The surface that this binder covers is mostly helical, a stretch of leucines, isoleucines and aromatic rings interspersed with charged and polar side chains. It belongs to a DinB-like domain-containing protein, and a 70-residue minibinder meets it mainly through its second and third helices.

Target sequence: MLDSASNNHQRFVRAALDGYYSGPGYEQDRWVLLHGYAELPWELLLARWLSAHLMLEQVVQHIPESRLQAACVVDNAAPVTLQFLIEDYIAHQRHHLAQIILQ

Starting binder: DEDDEDDADDAGLTPRERLTRKWLKFLLEMADFVEAILDKNAGKSKDPDLFNAIKRLVKAVKAWLRARLQ

Predicted starting complex, target first:
């Protein structure tokens, strides 16, 4: 979950600043290994997860309206808008939270 | 007002402003979830001072988010 927030932070910022984004959609295993998440206190990981998403919201709040239509290409897939990436991110996160709550 | 939907606060909001409110509501859900996890696992922390500091942080974040949704 932290890797997804970090990747989308880069995507949102670059799309808003440049009016365009194209980049990889996948590097999670190498990212997790580099960060060593298993060695950190679990309560700290939760706090960082929440804080990371607060920063994403700050980015979203400042996106110019004209940049919500910025074309975003992930893994050379068909282009989507920045607005779609943001809405899709929220939907995926809600889905994952619902699964976790079920223990 | 003329619509049957209970979205009067969304009337006149730009797409970005609606997206911002959607994200803020999601953040509050996340904060509630984090607080629930912390409460359920209170006895499993190796650092009680860190645990308590993080609980206080989460409560402050929830209050801040609620204020922004007004």

All structures here, and all verdicts on whether a swap helps, harms or preserves binding, are computed rather than measured. Each candidate is made from the best design so far and compared with it, and every swap is in the binder.

## Candidate 1

Problem: What follows from arginine in place of Thr20 and phenylalanine in place of Lys22?

Solution: Predicted binding is reduced, and the starting design stays. Arg20 rests on target Gln61 as threonine did, while Phe22 keeps target Ile90 and adds Arg94. Nearby, however, binder Thr14 loses its hydrogen bond to target Glu65, and binder Leu19 leaves target Glu87. The larger side chains may unsettle this end of the interface.

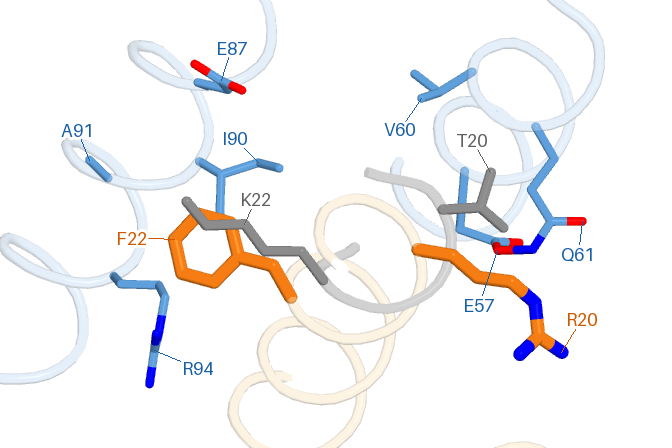
Phenylalanine in place of Lys22 and arginine in place of Thr20 near target Gln61, Ile90 and Arg94, with old side chains gray, new ones orange and target residues blue. The close-ups each come from a single predicted structure, whose polar contacts are dashed; the text follows the consensus of the predictions, so the two can differ.

## Candidate 2

Problem: How does the binder fare with serine in place of Glu17, arginine in place of Leu27 and isoleucine in place of Phe51?

Solution: It ranks far worse and is dropped. No reliable bound arrangement emerges, so only the old contacts offer clues. Glu17 hardly reached the target, Phe51 lay on target Trp42, and Leu27 sat against target His53, Leu54 and Glu57. Crowding a long, charged arginine into that last site is a plausible cause.

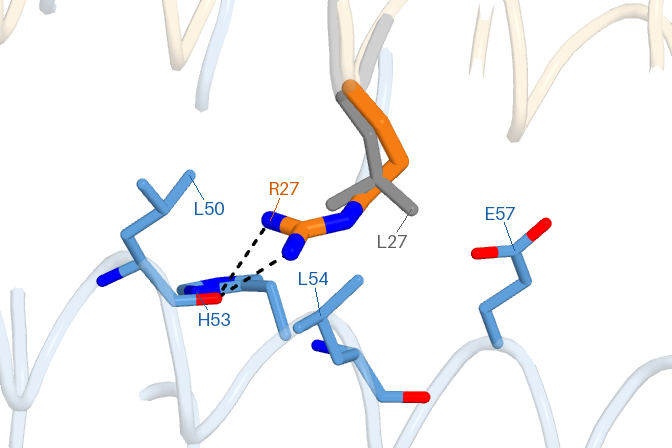
Arginine in place of Leu27, with target His53, Leu54 and Glu57.

## Candidate 3

Problem: What does tyrosine in place of Asn41 do?

Solution: Predicted binding is essentially unchanged, so Asn41 stays. Both side chains lie against target Trp42 from the far end of the second helix, and the ring finds no additional partner.

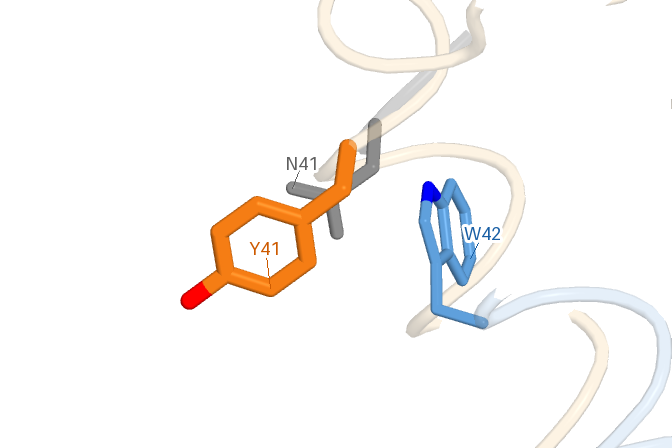
Tyrosine in place of Asn41, beside target Trp42.

## Candidate 4

Problem: Consider glutamine in place of Pro15, valine in place of Leu50 and aspartate in place of Phe51. What happens?

Solution: This is a poorer predicted binder and is set aside. Gln15 gains hydrogen bonds to target Gln83 and, through its backbone, Glu65. But Val50 largely gives up leucine's hold on target Pro41 and Glu43, and Asp51 trades packing on target Trp42 for a position near Glu43. Like-charge repulsion and lost packing probably outweigh the new bonds.

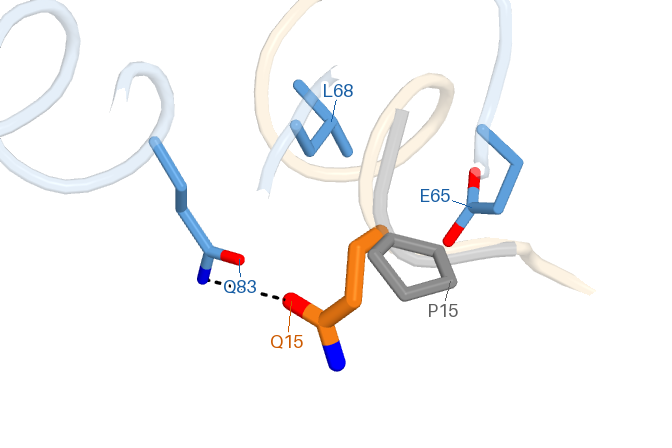
Glutamine in place of Pro15, with target Glu65, Leu68 and Gln83.

## Candidate 5

Problem: What comes of leucine in place of Met30, isoleucine in place of Val34 and threonine in place of Phe51?

Solution: Predicted binding is improved, and all three swaps are carried forward. Leu30 keeps target Trp49 and Leu50 but lets go of His53. Ile34, one carbon larger than valine, adds target Leu50 to Leu46 and Trp49. Thr51 leaves target Trp42 and hydrogen-bonds to Glu43, a natural partner for a hydroxyl. Their separate contributions are unknown.

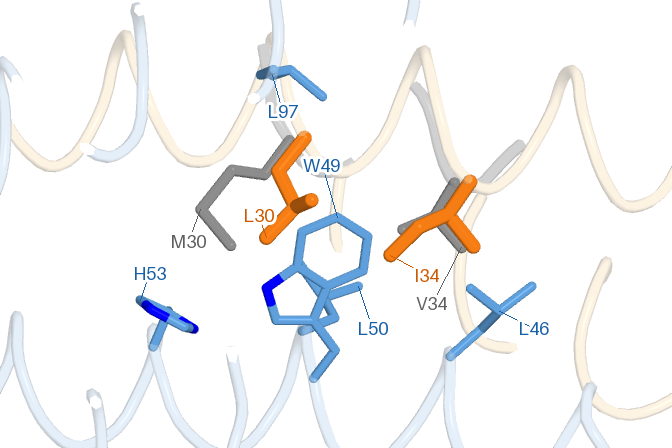
Leucine in place of Met30 and isoleucine in place of Val34, with target Leu46, Trp49 and Leu50.

## Candidate 6

Problem: Where does a design rank with threonine in place of Arg16, tyrosine in place of Ile34 and histidine in place of Thr51?

Solution: It ranks worse and is not kept. Thr16 gains a hydrogen bond to target Glu65 but loses arginine's bond to the Gln61 backbone and its packing on Val60 and Ile63. Tyr34 loses target Trp49, while His51 still bonds to target Glu43 and adds Trp42. The losses at positions 16 and 34 seem the likelier causes.

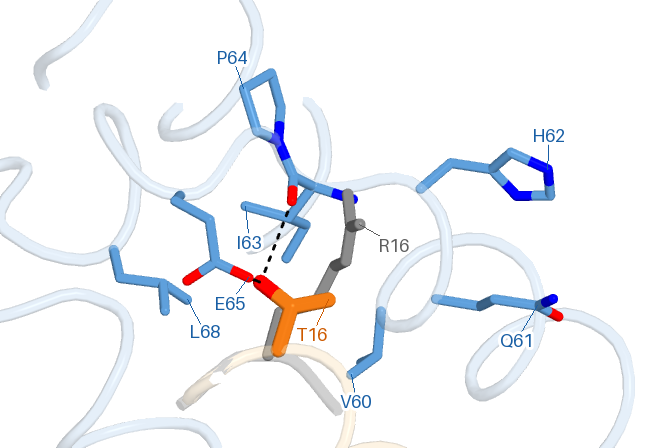
Threonine in place of Arg16, with target Gln61, Ile63 and Glu65.

## Candidate 7

Problem: What is the effect of valine in place of Thr20 and methionine in place of Ala36?

Solution: The design is expected to be a stronger binder, and both swaps stay. Valine replaces threonine's hydroxyl with a methyl and touches target Val60 as well as Gln61. Position 36 has no consistent target contact before or after, so the added nonpolar packing is the more visible explanation, though it is not tested alone.

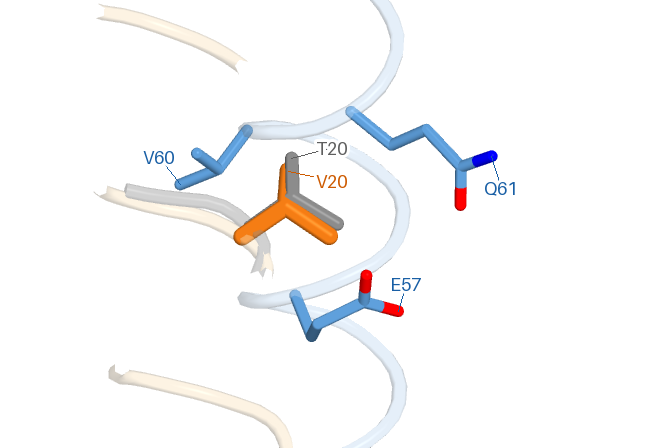
Valine in place of Thr20, with target Val60 and Gln61.

## Candidate 8

Problem: What about asparagine in place of Thr14, with tryptophan in place of both Glu29 and Leu30?

Solution: Predicted binding is greatly reduced, and the swaps are discarded. Asn14 preserves the bond to target Glu65. Trp29 exchanges a salt bridge with target Arg94 for packing on Leu97 and Ile101, and Trp30 shifts from target Leu50 to Leu46. Binder Leu19, Phe26 and Leu27 each lose a partner, although Phe26 gains others, suggesting that the bulky rings displace the helix.

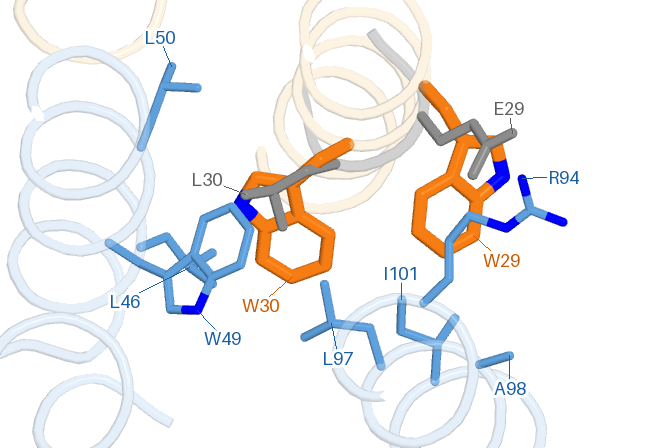
Tryptophan in place of Leu30 and Glu29, with target Trp49, Arg94 and Leu97.

## Candidate 9

Problem: How does valine in place of Phe33 compare?

Solution: It gives a better predicted binder and is adopted. Val33 keeps target Leu97, Ile100 and Ile101 but no longer reaches Trp49. Elsewhere, binder Lys22 gains a salt bridge to target Glu87, and binder Leu19 meets target Gln83. This lone swap earns the credit, perhaps because a smaller side chain lets the helix settle.

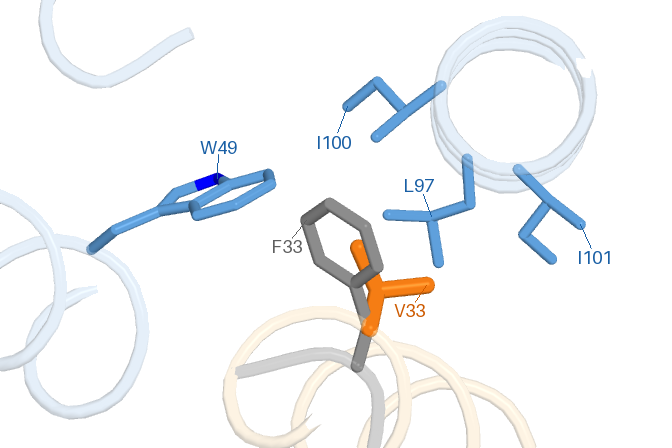
Valine in place of Phe33, with target Trp49, Leu97, Ile100 and Ile101.

## Candidate 10

Problem: What results from arginine in place of Leu27, glutamate in place of Met36 and aspartate in place of Ser45?

Solution: The candidate ranks far worse and is dropped. It cannot be placed on the target with confidence. Met36 only grazed the target, but Ser45 bonded to target Glu43, which aspartate might repel. Both candidates carrying Arg27 lack a dependable pose, which casts suspicion on replacing the leucine beside target His53 and Leu54.

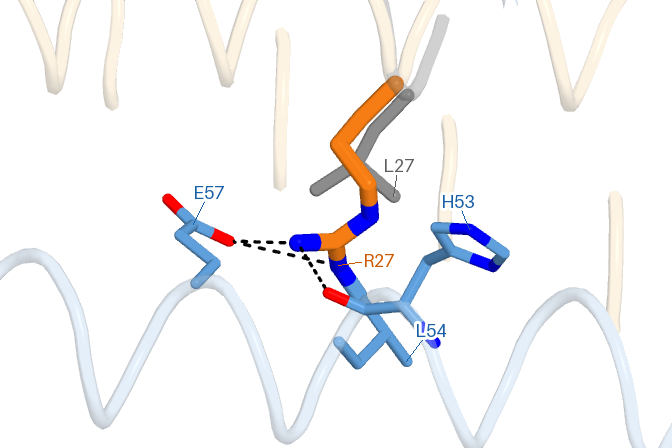
Arginine in place of Leu27, near target His53, Leu54 and Glu57.

## Candidate 11

Problem: Take phenylalanine in place of Leu19, lysine in place of Ile37 and leucine in place of Val61. What is the verdict?

Solution: A much weaker binder is expected, so none is kept. Phe19 adds target Val60 to leucine's partners, but binder Thr14 loses target Glu65. Lys37 abandons target Trp42 and Leu46 for Ile100, while Leu61 keeps valine's contacts. Crowding at position 19 or a charge among nonpolar neighbours at 37 could be responsible.

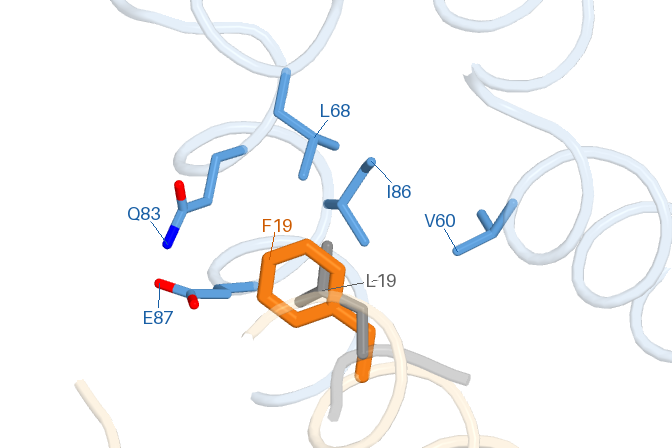
Phenylalanine in place of Leu19, with target Val60, Leu68 and Ile86.

## Candidate 12

Problem: What happens with serine in place of Gly43, valine in place of Ile54 and arginine in place of Ala67?

Solution: Predicted binding is improved, making this the best design so far. Val54 touches target Glu43 and Ala47 just as isoleucine did, and the other two positions have no lasting target contact before or after. The contacts do not explain the gain.

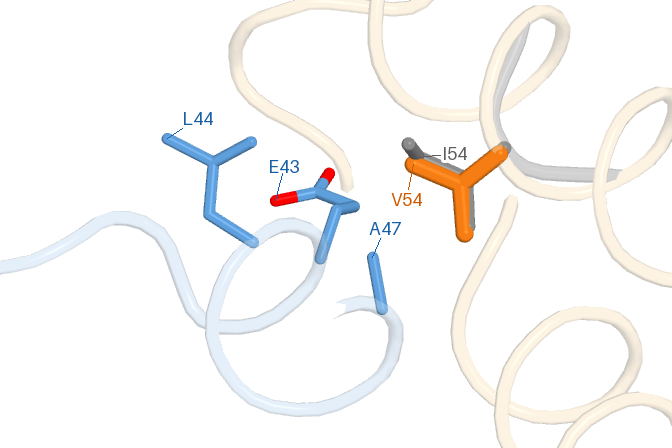
Valine in place of Ile54, with target Glu43, Leu44 and Ala47.

## Candidate 13

Problem: How do histidine in place of Arg16 and asparagine in place of Glu29 affect the design?

Solution: It becomes a poorer predicted binder, and neither swap stays. His16 still hydrogen-bonds to the target backbone but loses packing on target Ile63 and the bond to Glu65. Asn29 gives up the salt bridge to target Arg94. Binder Trp23 also loses target Phe12 and its bond to the His53 backbone, so the cost may be partly indirect.

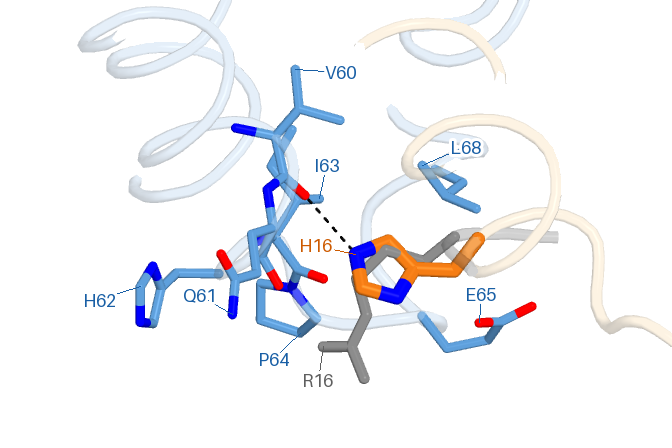
Histidine in place of Arg16, with target Val60, Gln61 and Ile63.

## Candidate 14

Problem: What does aspartate in place of Glu29 bring?

Solution: The ranking is about level, and Glu29 remains. The shorter acid still forms the salt bridge with target Arg94, whose flexible side chain can presumably accommodate either length.

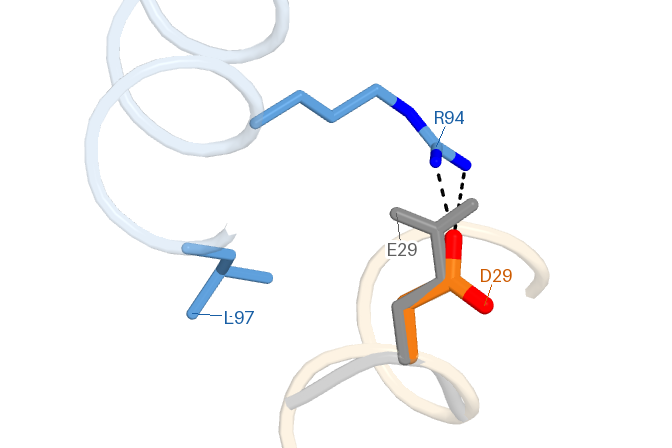
Aspartate in place of Glu29, with target Arg94 and Leu97.

## Candidate 15

Problem: What follows from leucine in place of Glu29, valine in place of Ile37 and threonine in place of Ser45?

Solution: Predicted binding is about the same, and the swaps are not adopted. Leu29 replaces the salt bridge with packing on target Arg94 and Leu97. Val37 keeps target Leu46, and Thr45 keeps the bond to target Glu43. The salt bridge thus appears replaceable, at least in this company.

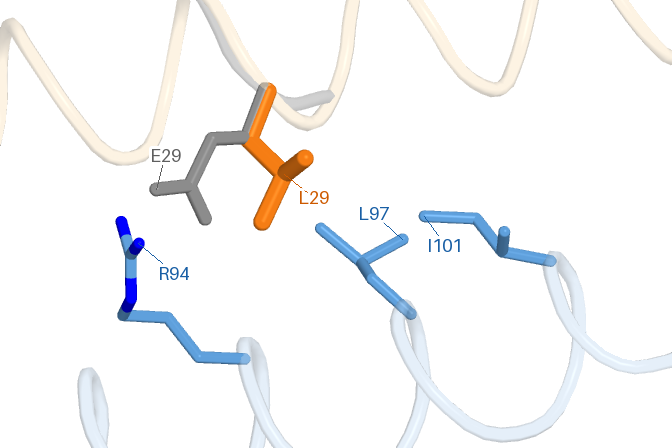
Leucine in place of Glu29, with target Arg94, Leu97 and Ile101.

## Candidate 16

Problem: Where do leucine in place of Trp23, phenylalanine in place of Ile34 and tryptophan in place of Thr51 lead?

Solution: The design ranks far worse and is set aside. Leu23 retains target Glu57, Val60 and Ile90 but loses Phe12, Leu56, Ile86, Tyr89 and the bond to the His53 backbone. Phe34 keeps isoleucine's partners, and Trp51 trades a hydrogen bond for packing on target Trp42 and Glu43. An underfilled pocket around position 23 is the likeliest cause.

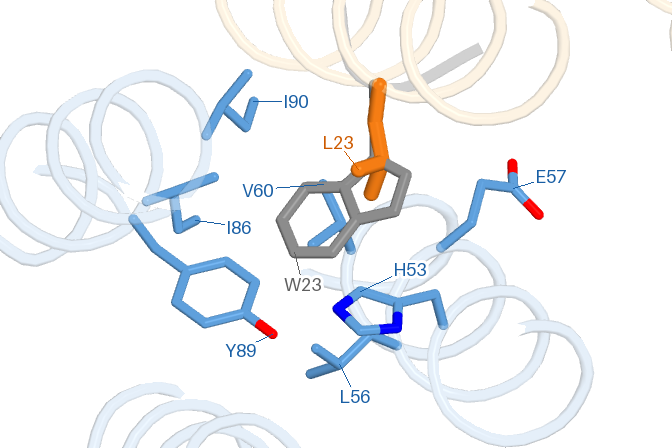
Leucine in place of Trp23, with target His53, Leu56, Val60 and Tyr89.

## Candidate 17

Problem: What about serine in place of Trp23 and aspartate in place of Arg68?

Solution: Predicted binding is sharply reduced, and both are discarded. Little Ser23 scarcely reaches the pocket that tryptophan filled. Asp68 loses arginine's salt bridge to target Glu57 and its hydrogen bonds to Gln58 and Gln61. Either loss could matter, though both replacements of Trp23 accompany large setbacks.

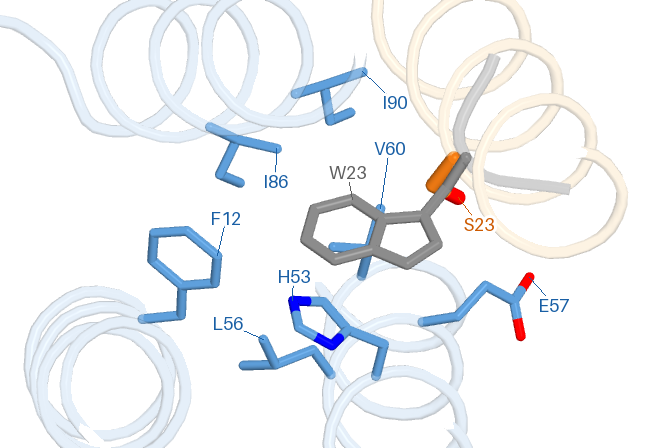
Serine in place of Trp23, with target Phe12, Glu57, Val60 and Ile90.

## Candidate 18

Problem: How does the design respond to proline in place of Thr14, arginine in place of Lys25 and phenylalanine in place of Asn41?

Solution: It ranks about the same, so the best design so far stands. Pro14 loses the hydrogen bond to target Glu65, suggesting that this bond is dispensable. Position 25 has no regular target partner either way, and Phe41 lies on target Trp42 as asparagine did.

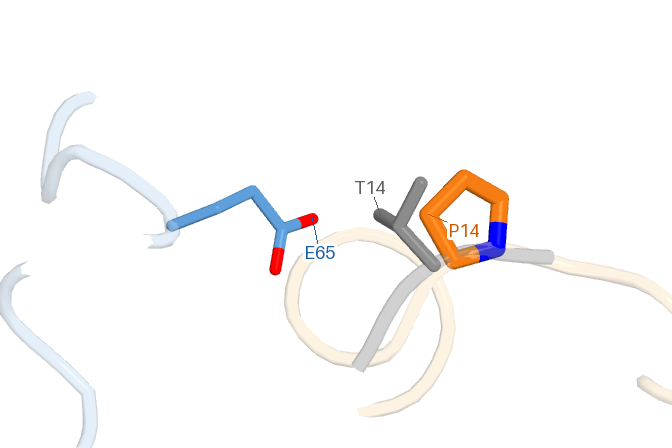
Proline in place of Thr14, beside target Glu65.

## What this target wants

The best design overall is candidate 12, which ranks far better than the start and has a confidently predicted interface. It carries Val20, Leu30, Val33, Ile34, Met36, Ser43, Thr51, Val54 and Arg67.

Final binder: DEDDEDDADDAGLTPRERLVRKWLKFLLELADVIEMILDKNASKSKDPDLTNAVKRLVKAVKAWLRRRLQ

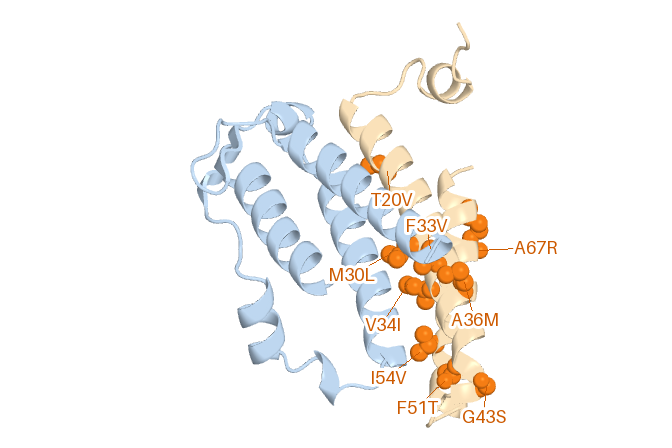
The final complex, with the target pale blue, the binder pale orange and side chains that differ from the start as orange spheres.

The predictions favor a nonpolar face on the binder's second helix, anchored by Trp23, which fills a pocket and hydrogen-bonds to the backbone of target His53. Alongside it and binder Phe26, they favor aliphatic side chains of modest size: leucine at 19, 27 and 30, valine at 20 and 33, and isoleucine at 34. Only the gain from Val33 is isolated, and the other preferences are inferred from grouped swaps.

At the edges, the favored design sets binder Arg16 against the target backbone, binder Arg68 against target Glu57, and hydroxyls at binder positions 45 and 51 against target Glu43. Binder positions 14, 29 and 41 tolerate some variety. The predictions argue against shrinking Trp23, placing positive charge at 27 or 37, bringing an acid close to target Glu43, or putting aromatic rings at binder positions 19, 30, 33 and 34.